User: The target is a 4-vinyl reductase 4VR domain-containing protein from Alphaproteobacteria.

Target sequence: MSSASPPFRERLDWQAQPGQVRDGSVRYMLIRPDALMGAIMRLTPDARDQMLCALHASVLDFGGRSAGNYNKTATRPLVEVVAETAPDLGWGSWTVTRVADAFRIVVEDSPFAAPFALEDAANSPNSVCTPITGMLSAVATIMNGSAVTAVETRCAAHHGGTACHFEISLEHAQ

Starting binder: GERAMRRYLRFLKSLESFAKNFKKAAERFARRYKESGGNDEEYKELAEYFAKKYKYFKKLYDKYYKEFLREFGLLDD

The predicted pose of the binder on its target:
Amino acid sequence: MSSASPPFRERLDWQAQPGQVRDGSVRYMLIRPDALMGAIMRLTPDARDQMLCALHASVLDFGGRSAGNYNKTATRPLVEVVAETAPDLGWGSWTVTRVADAFRIVVEDSPFAAPFALEDAANSPNSVCTPITGMLSAVATIMNGSAVTAVETRCAAHHGGTACHFEISLEHAQ
Amino acid sequence: GERAMRRYLRFLKSLESFAKNFKKAAERFARRYKESGGNDEEYKELAEYFAKKYKYFKKLYDKYYKEFLREFGLLDD
Repeated sequence: MSSASPPFRERLDWQAQPGQVRDGSVRYMLIRPDALMGAIMRLTPDARDQMLCALHASVLDFGGRSAGNYNKTATRPLVEVVAETAPDLGWGSWTVTRVADAFRIVVEDSPFAAPFALEDAANSPNSVCTPITGMLSAVATIMNGSAVTAVETRCAAHHGGTACHFEISLEHAQ
Repeated sequence: GERAMRRYLRFLKSLESFAKNFKKAAERFARRYKESGGNDEEYKELAEYFAKKYKYFKKLYDKYYKEFLREFGLLDD
């Protein structure tokens, strides 16, 4: 009989195979945020926005599978469970607030927004934290029982500061 | 080939969904602004922001949909 599952940072198997890091069947890798987002910043505006959309969609698709596994054992709202995991992934510090028909999430030090703070903020006209909106959308869809999308309402890449704000509206929150 | 076409259609579907979500967000914040009696300017700003995002990604979708039709021989010149 096993105890409660350990935190994500303790579950990672750094010795699974040479050059691989795994959580069970799911492979992970470490990449610097400035390398990833720096590549995106080098794209034309159309290509950058296409890439950001693709990141949202890919994380929604693949992140939903991982979130579904957490949901099988969760005793709390799934968004709170995922928020506890986010720092272990290096995705910033997440705070979840429930309001009437929504969840609001504040993310401090998003790795997707932070590299833009090293550039002139006037050249970052759009929200950039689309891996986070992808993950939150996956979580929201599981919680709602049908497709729901999270949006970023304030992004540090565009507005400055260290916090990014997100909202999930749940159609079945009644 | 057929595999390339399916990948392109998946990309188009992602753009369409992305645009629709901004439209829904724009409508939601516009409704909240109206329900506040025009008193919460932050909701008005969010509604306008998401309406601009919708229009932008809708244009991006239309552009790549045309390119899809041309690339796969489905658009008459």

Reply: All structures and binding effects here are predicted, and none is measured.

User: With Phe57→Tyr and Glu67→Arg in the binder, is the complex more or less stable?

Reply: More stable, as predicted, so this becomes the current lead. On the binder's second helix, Tyr57 rests against target Asp49 as phenylalanine did, and position 67 still has no steady partner. The contacts don't explain the gain.

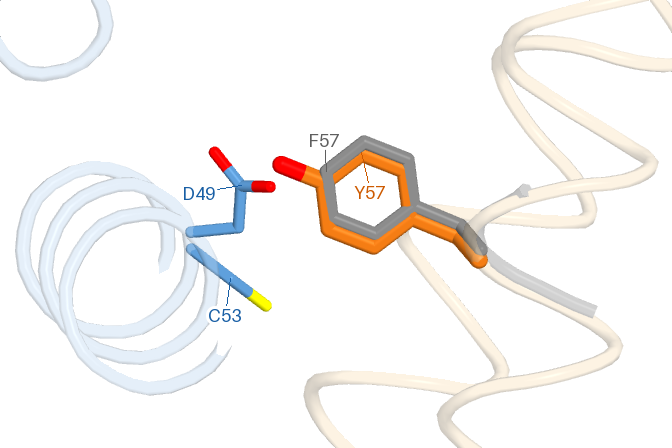
Phe57→Tyr near target Asp49 and Cys53, with the old side chain gray, the new one orange and target residues blue. These views use one predicted model apiece and draw its polar contacts as dashes; only those that persist from model to model count as bonds in the text.

User: What is the effect of Ser14→Thr with Arg32→Tyr?

Reply: Strongly negative in the prediction. Both are on the first helix. Thr14 sits more snugly against target Cys53, but Tyr32 reduces a salt bridge with target Glu167 to a hydrogen bond, which may be the cost.

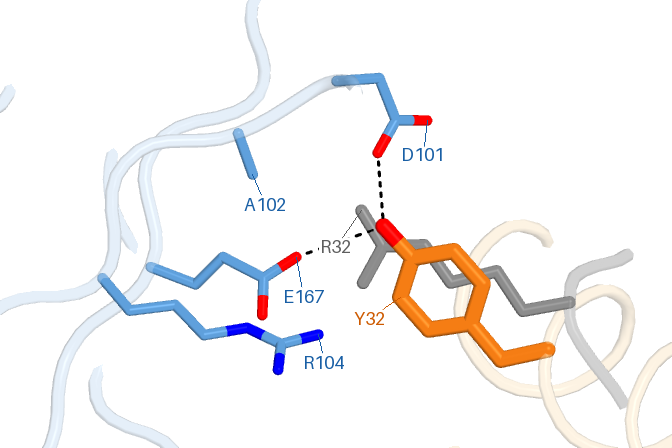
Arg32→Tyr near target Arg104 and Glu167.

User: Are Ser14→Thr, Phe22→Tyr and Phe50→Ala favourable together?

Reply: Yes, the predicted gain is large, and this becomes the current lead. Thr14, with its extra methyl, meets target Cys53 and His56. First-helix position 22 had no steady contact, but tyrosine lies against target Val151 and Glu152 and hydrogen-bonds to the latter's backbone. On the second helix, Ala50 gives up target Val151 and Thr153, perhaps making room as the binder shifts. The credit is shared.

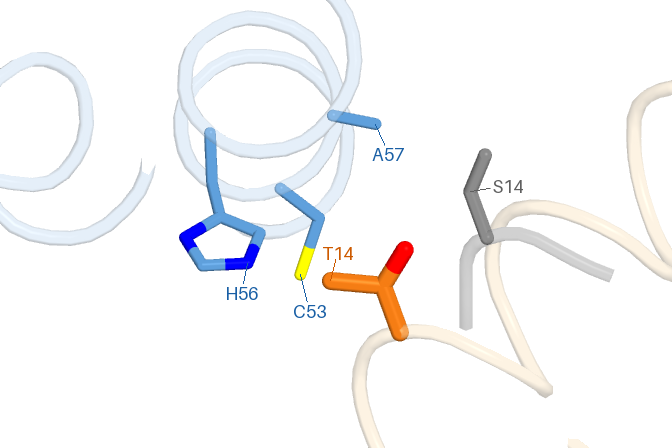
Ser14→Thr near target Cys53, His56 and Ala57.

User: Does a design with Tyr22→His, Glu42→Tyr and Leu60→Glu retain, exceed or fall short of the current lead's binding?

Reply: It is predicted to fall far short. The shorter His22 loses tyrosine's contacts. On the second helix, Tyr42 touches target Arg104 without glutamate's salt bridge, and Glu60 brings negative charge beside target Asp46 and Asp49, probably repelling them.

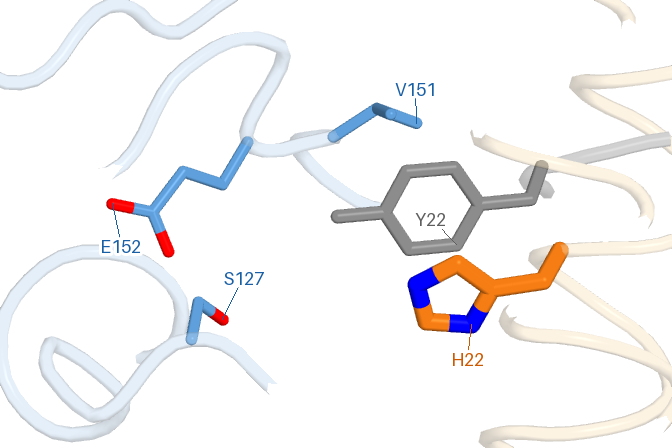
Tyr22→His near target Val151 and Glu152.

User: How do Leu15→Gln, Arg28→Glu, Leu60→Phe and Lys63→Met affect stability?

Reply: The modelled complex is much less stable, with no reliable placement of the binder. In the current lead, first-helix Leu15 covers target Cys53 and Arg28 pairs with target Glu167, while second-helix Lys63 pairs with target Asp46 and Leu60 grazes target Asp49. Removing positive charge opposite those acids is a plausible cause.

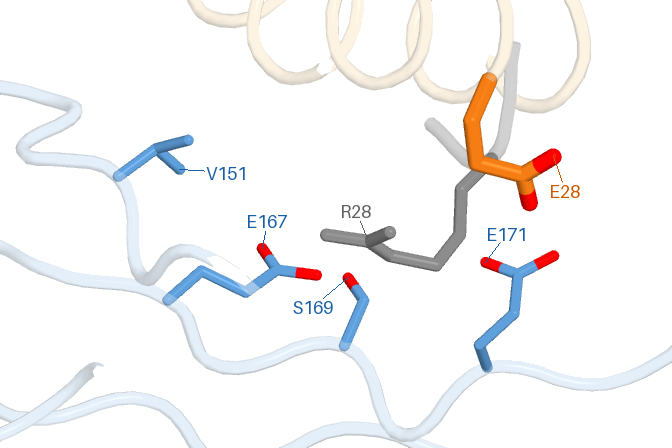
Arg28→Glu near target Glu167 and Ser169.

User: What effect do Phe18→Asn, Tyr49→His and Arg67→Tyr have?

Reply: A strongly negative one, as computed. On the first helix, the small, polar Asn18 hardly reaches target His56 and Thr149, which the ring covered. On the second, His49 keeps target Thr153 and bonds to the target's Glu152 backbone, but loses target His159. Tyr67 drops the salt bridge that arginine makes with target Asp46 in the current lead.

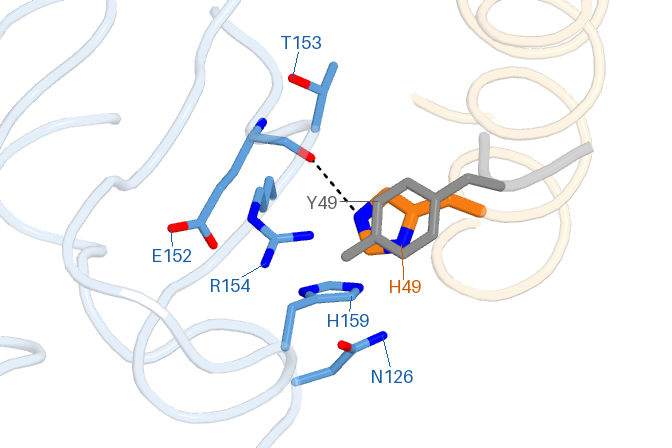
Tyr49→His near target Glu152, Thr153 and His159.

User: Is the combination of Tyr22→Val, Ala25→Arg, Glu42→Trp and Lys63→Asn favourable?

Reply: No, it is predicted to be very unfavourable, and its position on the target is uncertain. Valine lacks Tyr22's hydroxyl, and arginine may crowd the spot where first-helix Ala25 meets target Val151. The charges that paired with target Arg104 and Asp46 also disappear.

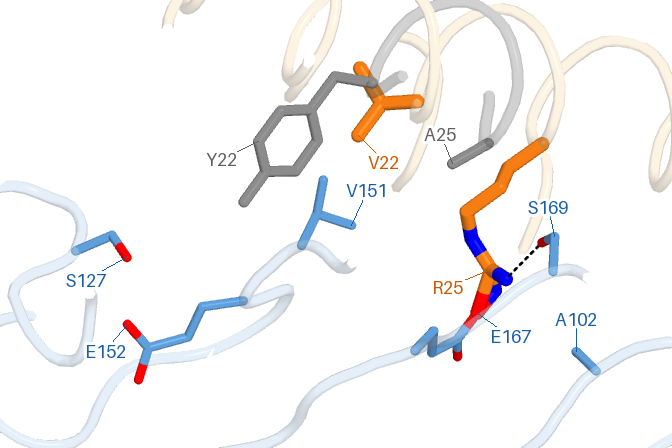
Ala25→Arg and Tyr22→Val near target Val151, Glu152 and Glu167.

User: How does binding with Phe11→Lys, Tyr49→Trp and Leu60→Asn compare with the current lead?

Reply: It falls far short in the prediction, which finds no trustworthy arrangement. First-helix Phe11 normally lies across target Asp49, Gln50 and Cys53, a flat contact that lysine may not reproduce. Tryptophan could be too bulky beside target Thr153 and His159, while Leu60 had little contact to lose.

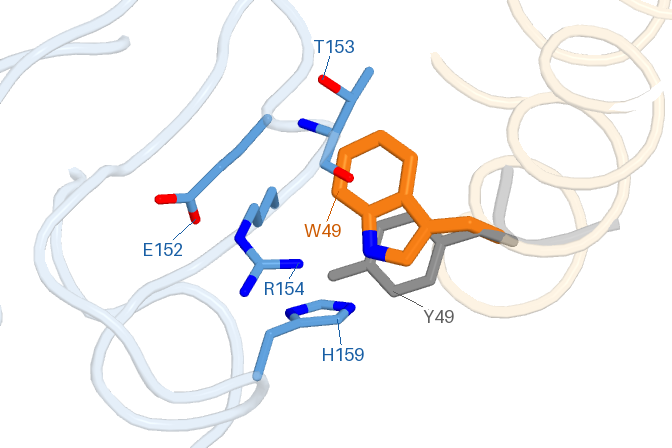
Tyr49→Trp, laid onto the earlier design's pose, near target Thr153 and His159.

User: Do Phe11→Leu, Arg28→Met and Glu42→Gln make the complex more or less stable?

Reply: Much less stable, by prediction. Leu11 keeps target Gln50 and Cys53 but misses target Asp49. Met28 touches target Glu167 and Ser169 without a salt bridge, and Gln42 lets go of target Arg104. Similar size seems a poor substitute for charge here.

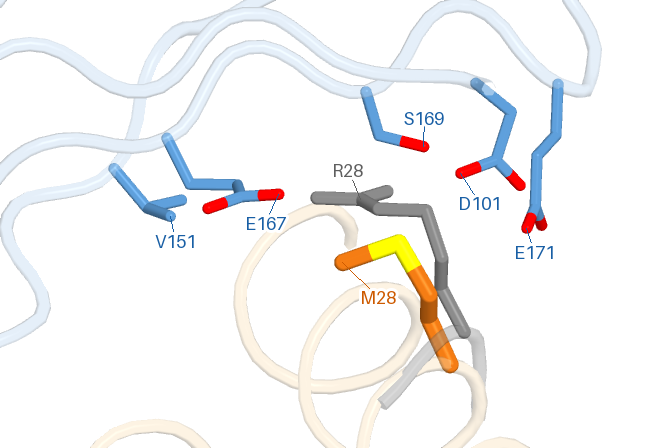
Arg28→Met near target Glu167 and Ser169.

User: What is the effect of Phe11→Ile, Arg28→Lys, Phe29→Leu and Tyr43→Arg?

Reply: The predicted effect is strongly negative, with no dependable binding position. Lys28 keeps its charge, but the rings at 11 and 29 go, the latter a first-helix contact with target Thr153 and Glu167. Second-helix Tyr43 only brushed target Val99. Lost aromatic surface may be responsible.

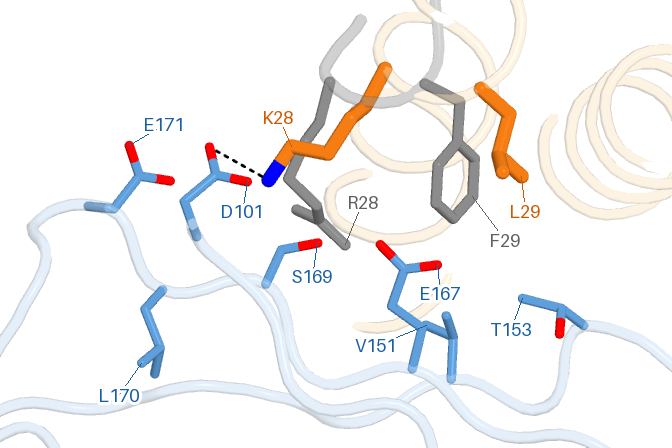
Arg28→Lys and Phe29→Leu near target Thr153 and Glu167.

User: Is Phe11→Tyr with Lys53→Ser a favourable change?

Reply: It is predicted to be neutral, so the current lead stays. Tyr11 covers the same target residues as phenylalanine. On the second helix, Ser53 hydrogen-bonds to target Asn126 where lysine reached target Ser127. Both substitutions appear to preserve the kind of contact.

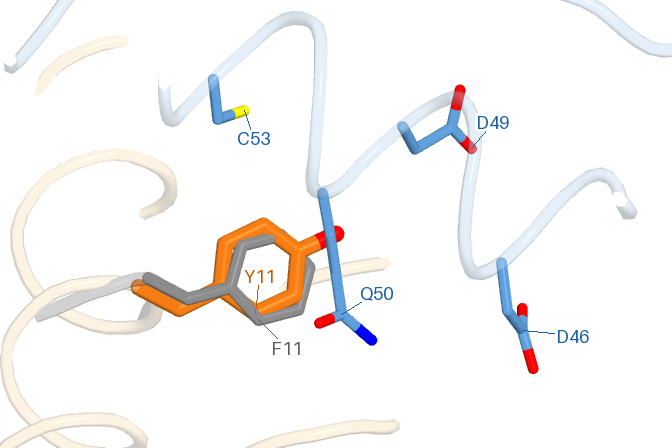
Phe11→Tyr near target Asp49, Gln50 and Cys53.

User: Does a design with Phe18→Glu, Tyr57→Ala and Lys63→Asn exceed, retain or fall short of the current lead?

Reply: Its predicted binding falls far short, and its placement is unreliable. A charge replaces the ring against target His56 and Thr149, and Asn63 cannot form a salt bridge with target Asp46. These look costlier than losing Tyr57's faint touch on target Ser127.

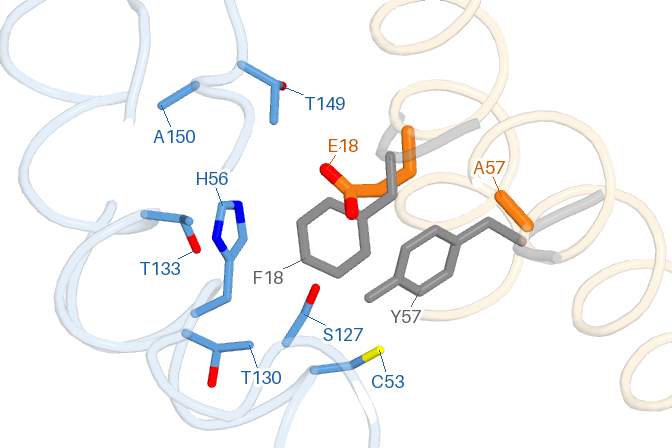
Phe18→Glu and Tyr57→Ala, laid onto the earlier design's pose, near target His56, Ser127 and Thr149.

User: What happens to stability with Arg32→Glu, Glu42→Gly, Tyr57→Phe and Leu60→Phe?

Reply: It drops sharply in the model, and the binder shifts. Glu32 abandons target Glu167 for target Arg104, Glu42's former partner. Gly42 and Phe57 make no steady contact, and glycine may loosen the helix. Phe60 gains contact with target Asp46 and Asp49, apparently without compensating.

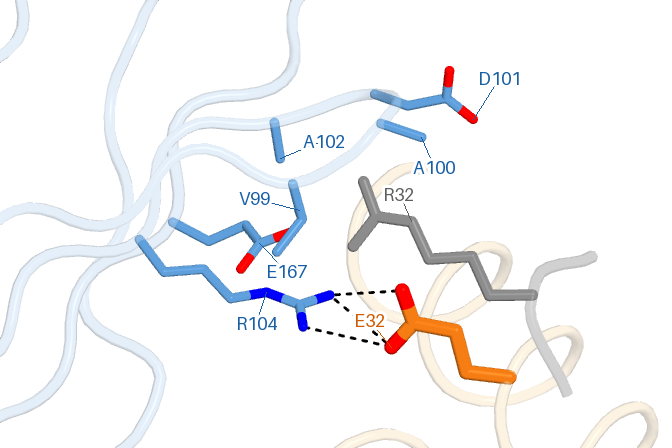
Arg32→Glu near target Arg104 and Glu167.

User: What effect do Phe11→Tyr, Arg32→Lys and Glu42→Leu have?

Reply: A strongly negative one is predicted. Tyr11 misses target Asp49 here, though it was tolerated earlier. Suspicion therefore falls on Lys32 and Leu42, which lose the salt bridges to target Glu167 and Arg104. Lysine is positive too, but may lack arginine's reach.

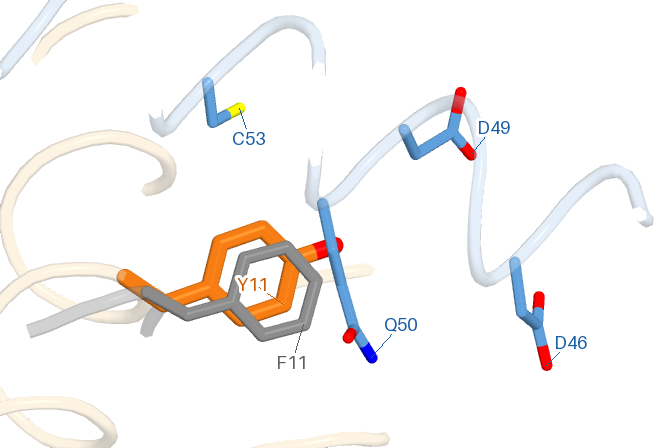
Phe11→Tyr near target Asp46, Asp49, Gln50 and Cys53.

User: Are Phe11→Val, Leu15→Ile, Glu42→Gln and Tyr56→Leu favourable?

Reply: No, the expected loss is large. Val11 retains only target Gln50, Ile15 withdraws from target Cys53, and Gln42 loses target Arg104. Second-helix Leu56 only grazes target Asp49 and Asn126, whereas tyrosine rested against the latter. The interface seems too thinly filled.

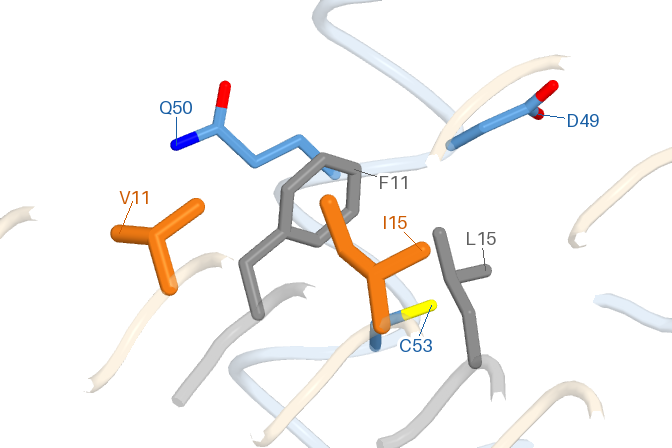
Phe11→Val and Leu15→Ile near target Asp49, Gln50 and Cys53.

User: How does a design with Asn21→Ala, Leu46→Thr, Lys53→Gln and Leu60→Ala compare with the current lead?

Reply: It exceeds it in predicted binding and becomes the current lead. First-helix Ala21 and second-helix Thr46 keep their respective contacts with target Thr149 and Thr153, while Ala60 sheds a marginal one. Gln53 lies against target Asn126 and hydrogen-bonds to the backbone of target Pro125 and Ser127. An amide can both donate and accept hydrogen bonds, which may suit this loop, though its contribution isn't isolated.

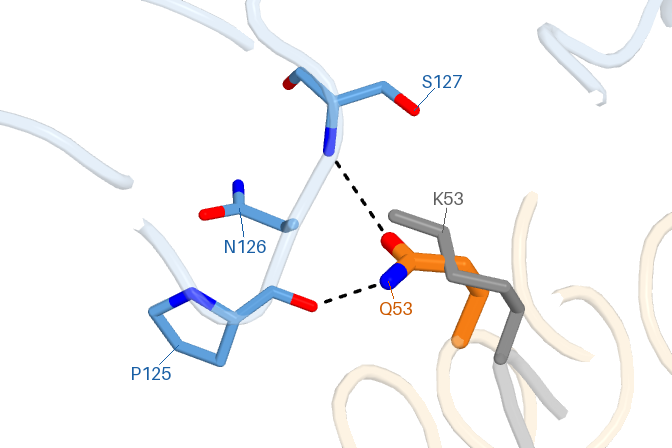
Lys53→Gln near target Pro125, Asn126 and Ser127.

User: With Phe11→Tyr, Ala21→Met, Arg32→Leu and Arg67→Leu, is the complex more or less stable?

Reply: Less stable, as modelled. Met21 still touches target Thr149, while Tyr11 loses target Asp49. The leucines give up salt bridges with target Glu167 and Asp46, which seems the likelier cause.

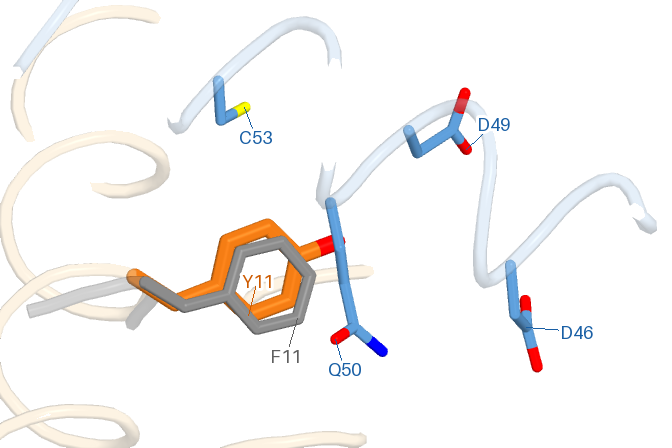
Phe11→Tyr near target Asp46, Asp49, Gln50 and Cys53.

User: What is the effect of Phe11→His, Arg28→His and Tyr56→Ser?

Reply: Neutral in the prediction, so the current lead stays. His11 keeps a ring against target Gln50 and Cys53, but His28 loses the salt bridge to target Glu167. Ser56 trades a hydrogen bond with target Asp49 for one with target Asn126. A new bond from binder Gln53 to the target's Glu152 backbone may help offset the losses.

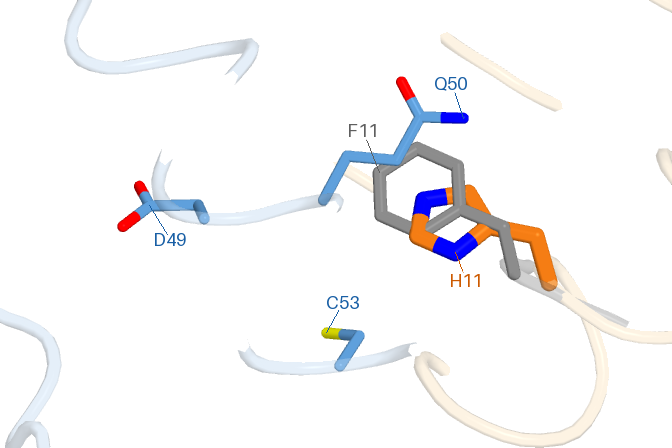
Phe11→His near target Asp49, Gln50 and Cys53.

User: Which design is best overall, and what does this target want?

Reply: The best is the current lead, with a confidently modelled interface and far better predicted binding than the start. It carries Ser14→Thr, Asn21→Ala, Phe22→Tyr, Leu46→Thr, Phe50→Ala, Lys53→Gln, Phe57→Tyr, Leu60→Ala and Glu67→Arg.

Final binder: GERAMRRYLRFLKTLESFAKAYKKAAERFARRYKESGGNDEEYKETAEYAAKQYKYYKKAYDKYYKRFLREFGLLDD

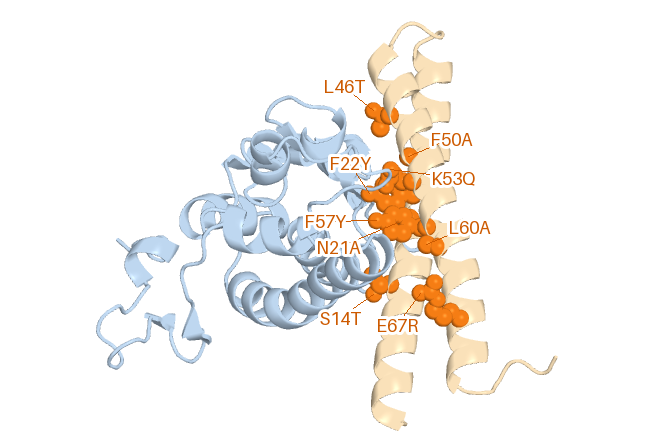
The final complex, with the target pale blue, the binder pale orange and side chains that differ from the start as orange spheres.

Reply: Since substitutions came in groups, individual preferences are inferences. On the binder's first helix, the predictions favor rings at 11 and 18, with Thr14 and Leu15, covering the target helix around Cys53. They also favor Tyr22, small Ala25 and Phe29 along the target's Val151 to Thr153 strand, and Arg32 facing target Glu167. Arg28 shares that partner but appears more replaceable.

On the second helix, they favor Tyr49 near target Thr153 and His159, hydrogen-bonding side chains at 53, 56 and 57 for the target's Asn126 loop, and Lys63, Tyr64 and Arg67 around target Asp46. Small residues suffice at binder positions 21, 46, 50 and 60.

The predictions argue against losing the rings at binder positions 11, 18 and 22, or adding acids opposite target Asp46, Asp49 or Glu167. Every design replacing binder Arg32, Glu42 or Lys63 also fares worse, although Glu42's salt bridge to target Arg104 is not among the final design's contacts.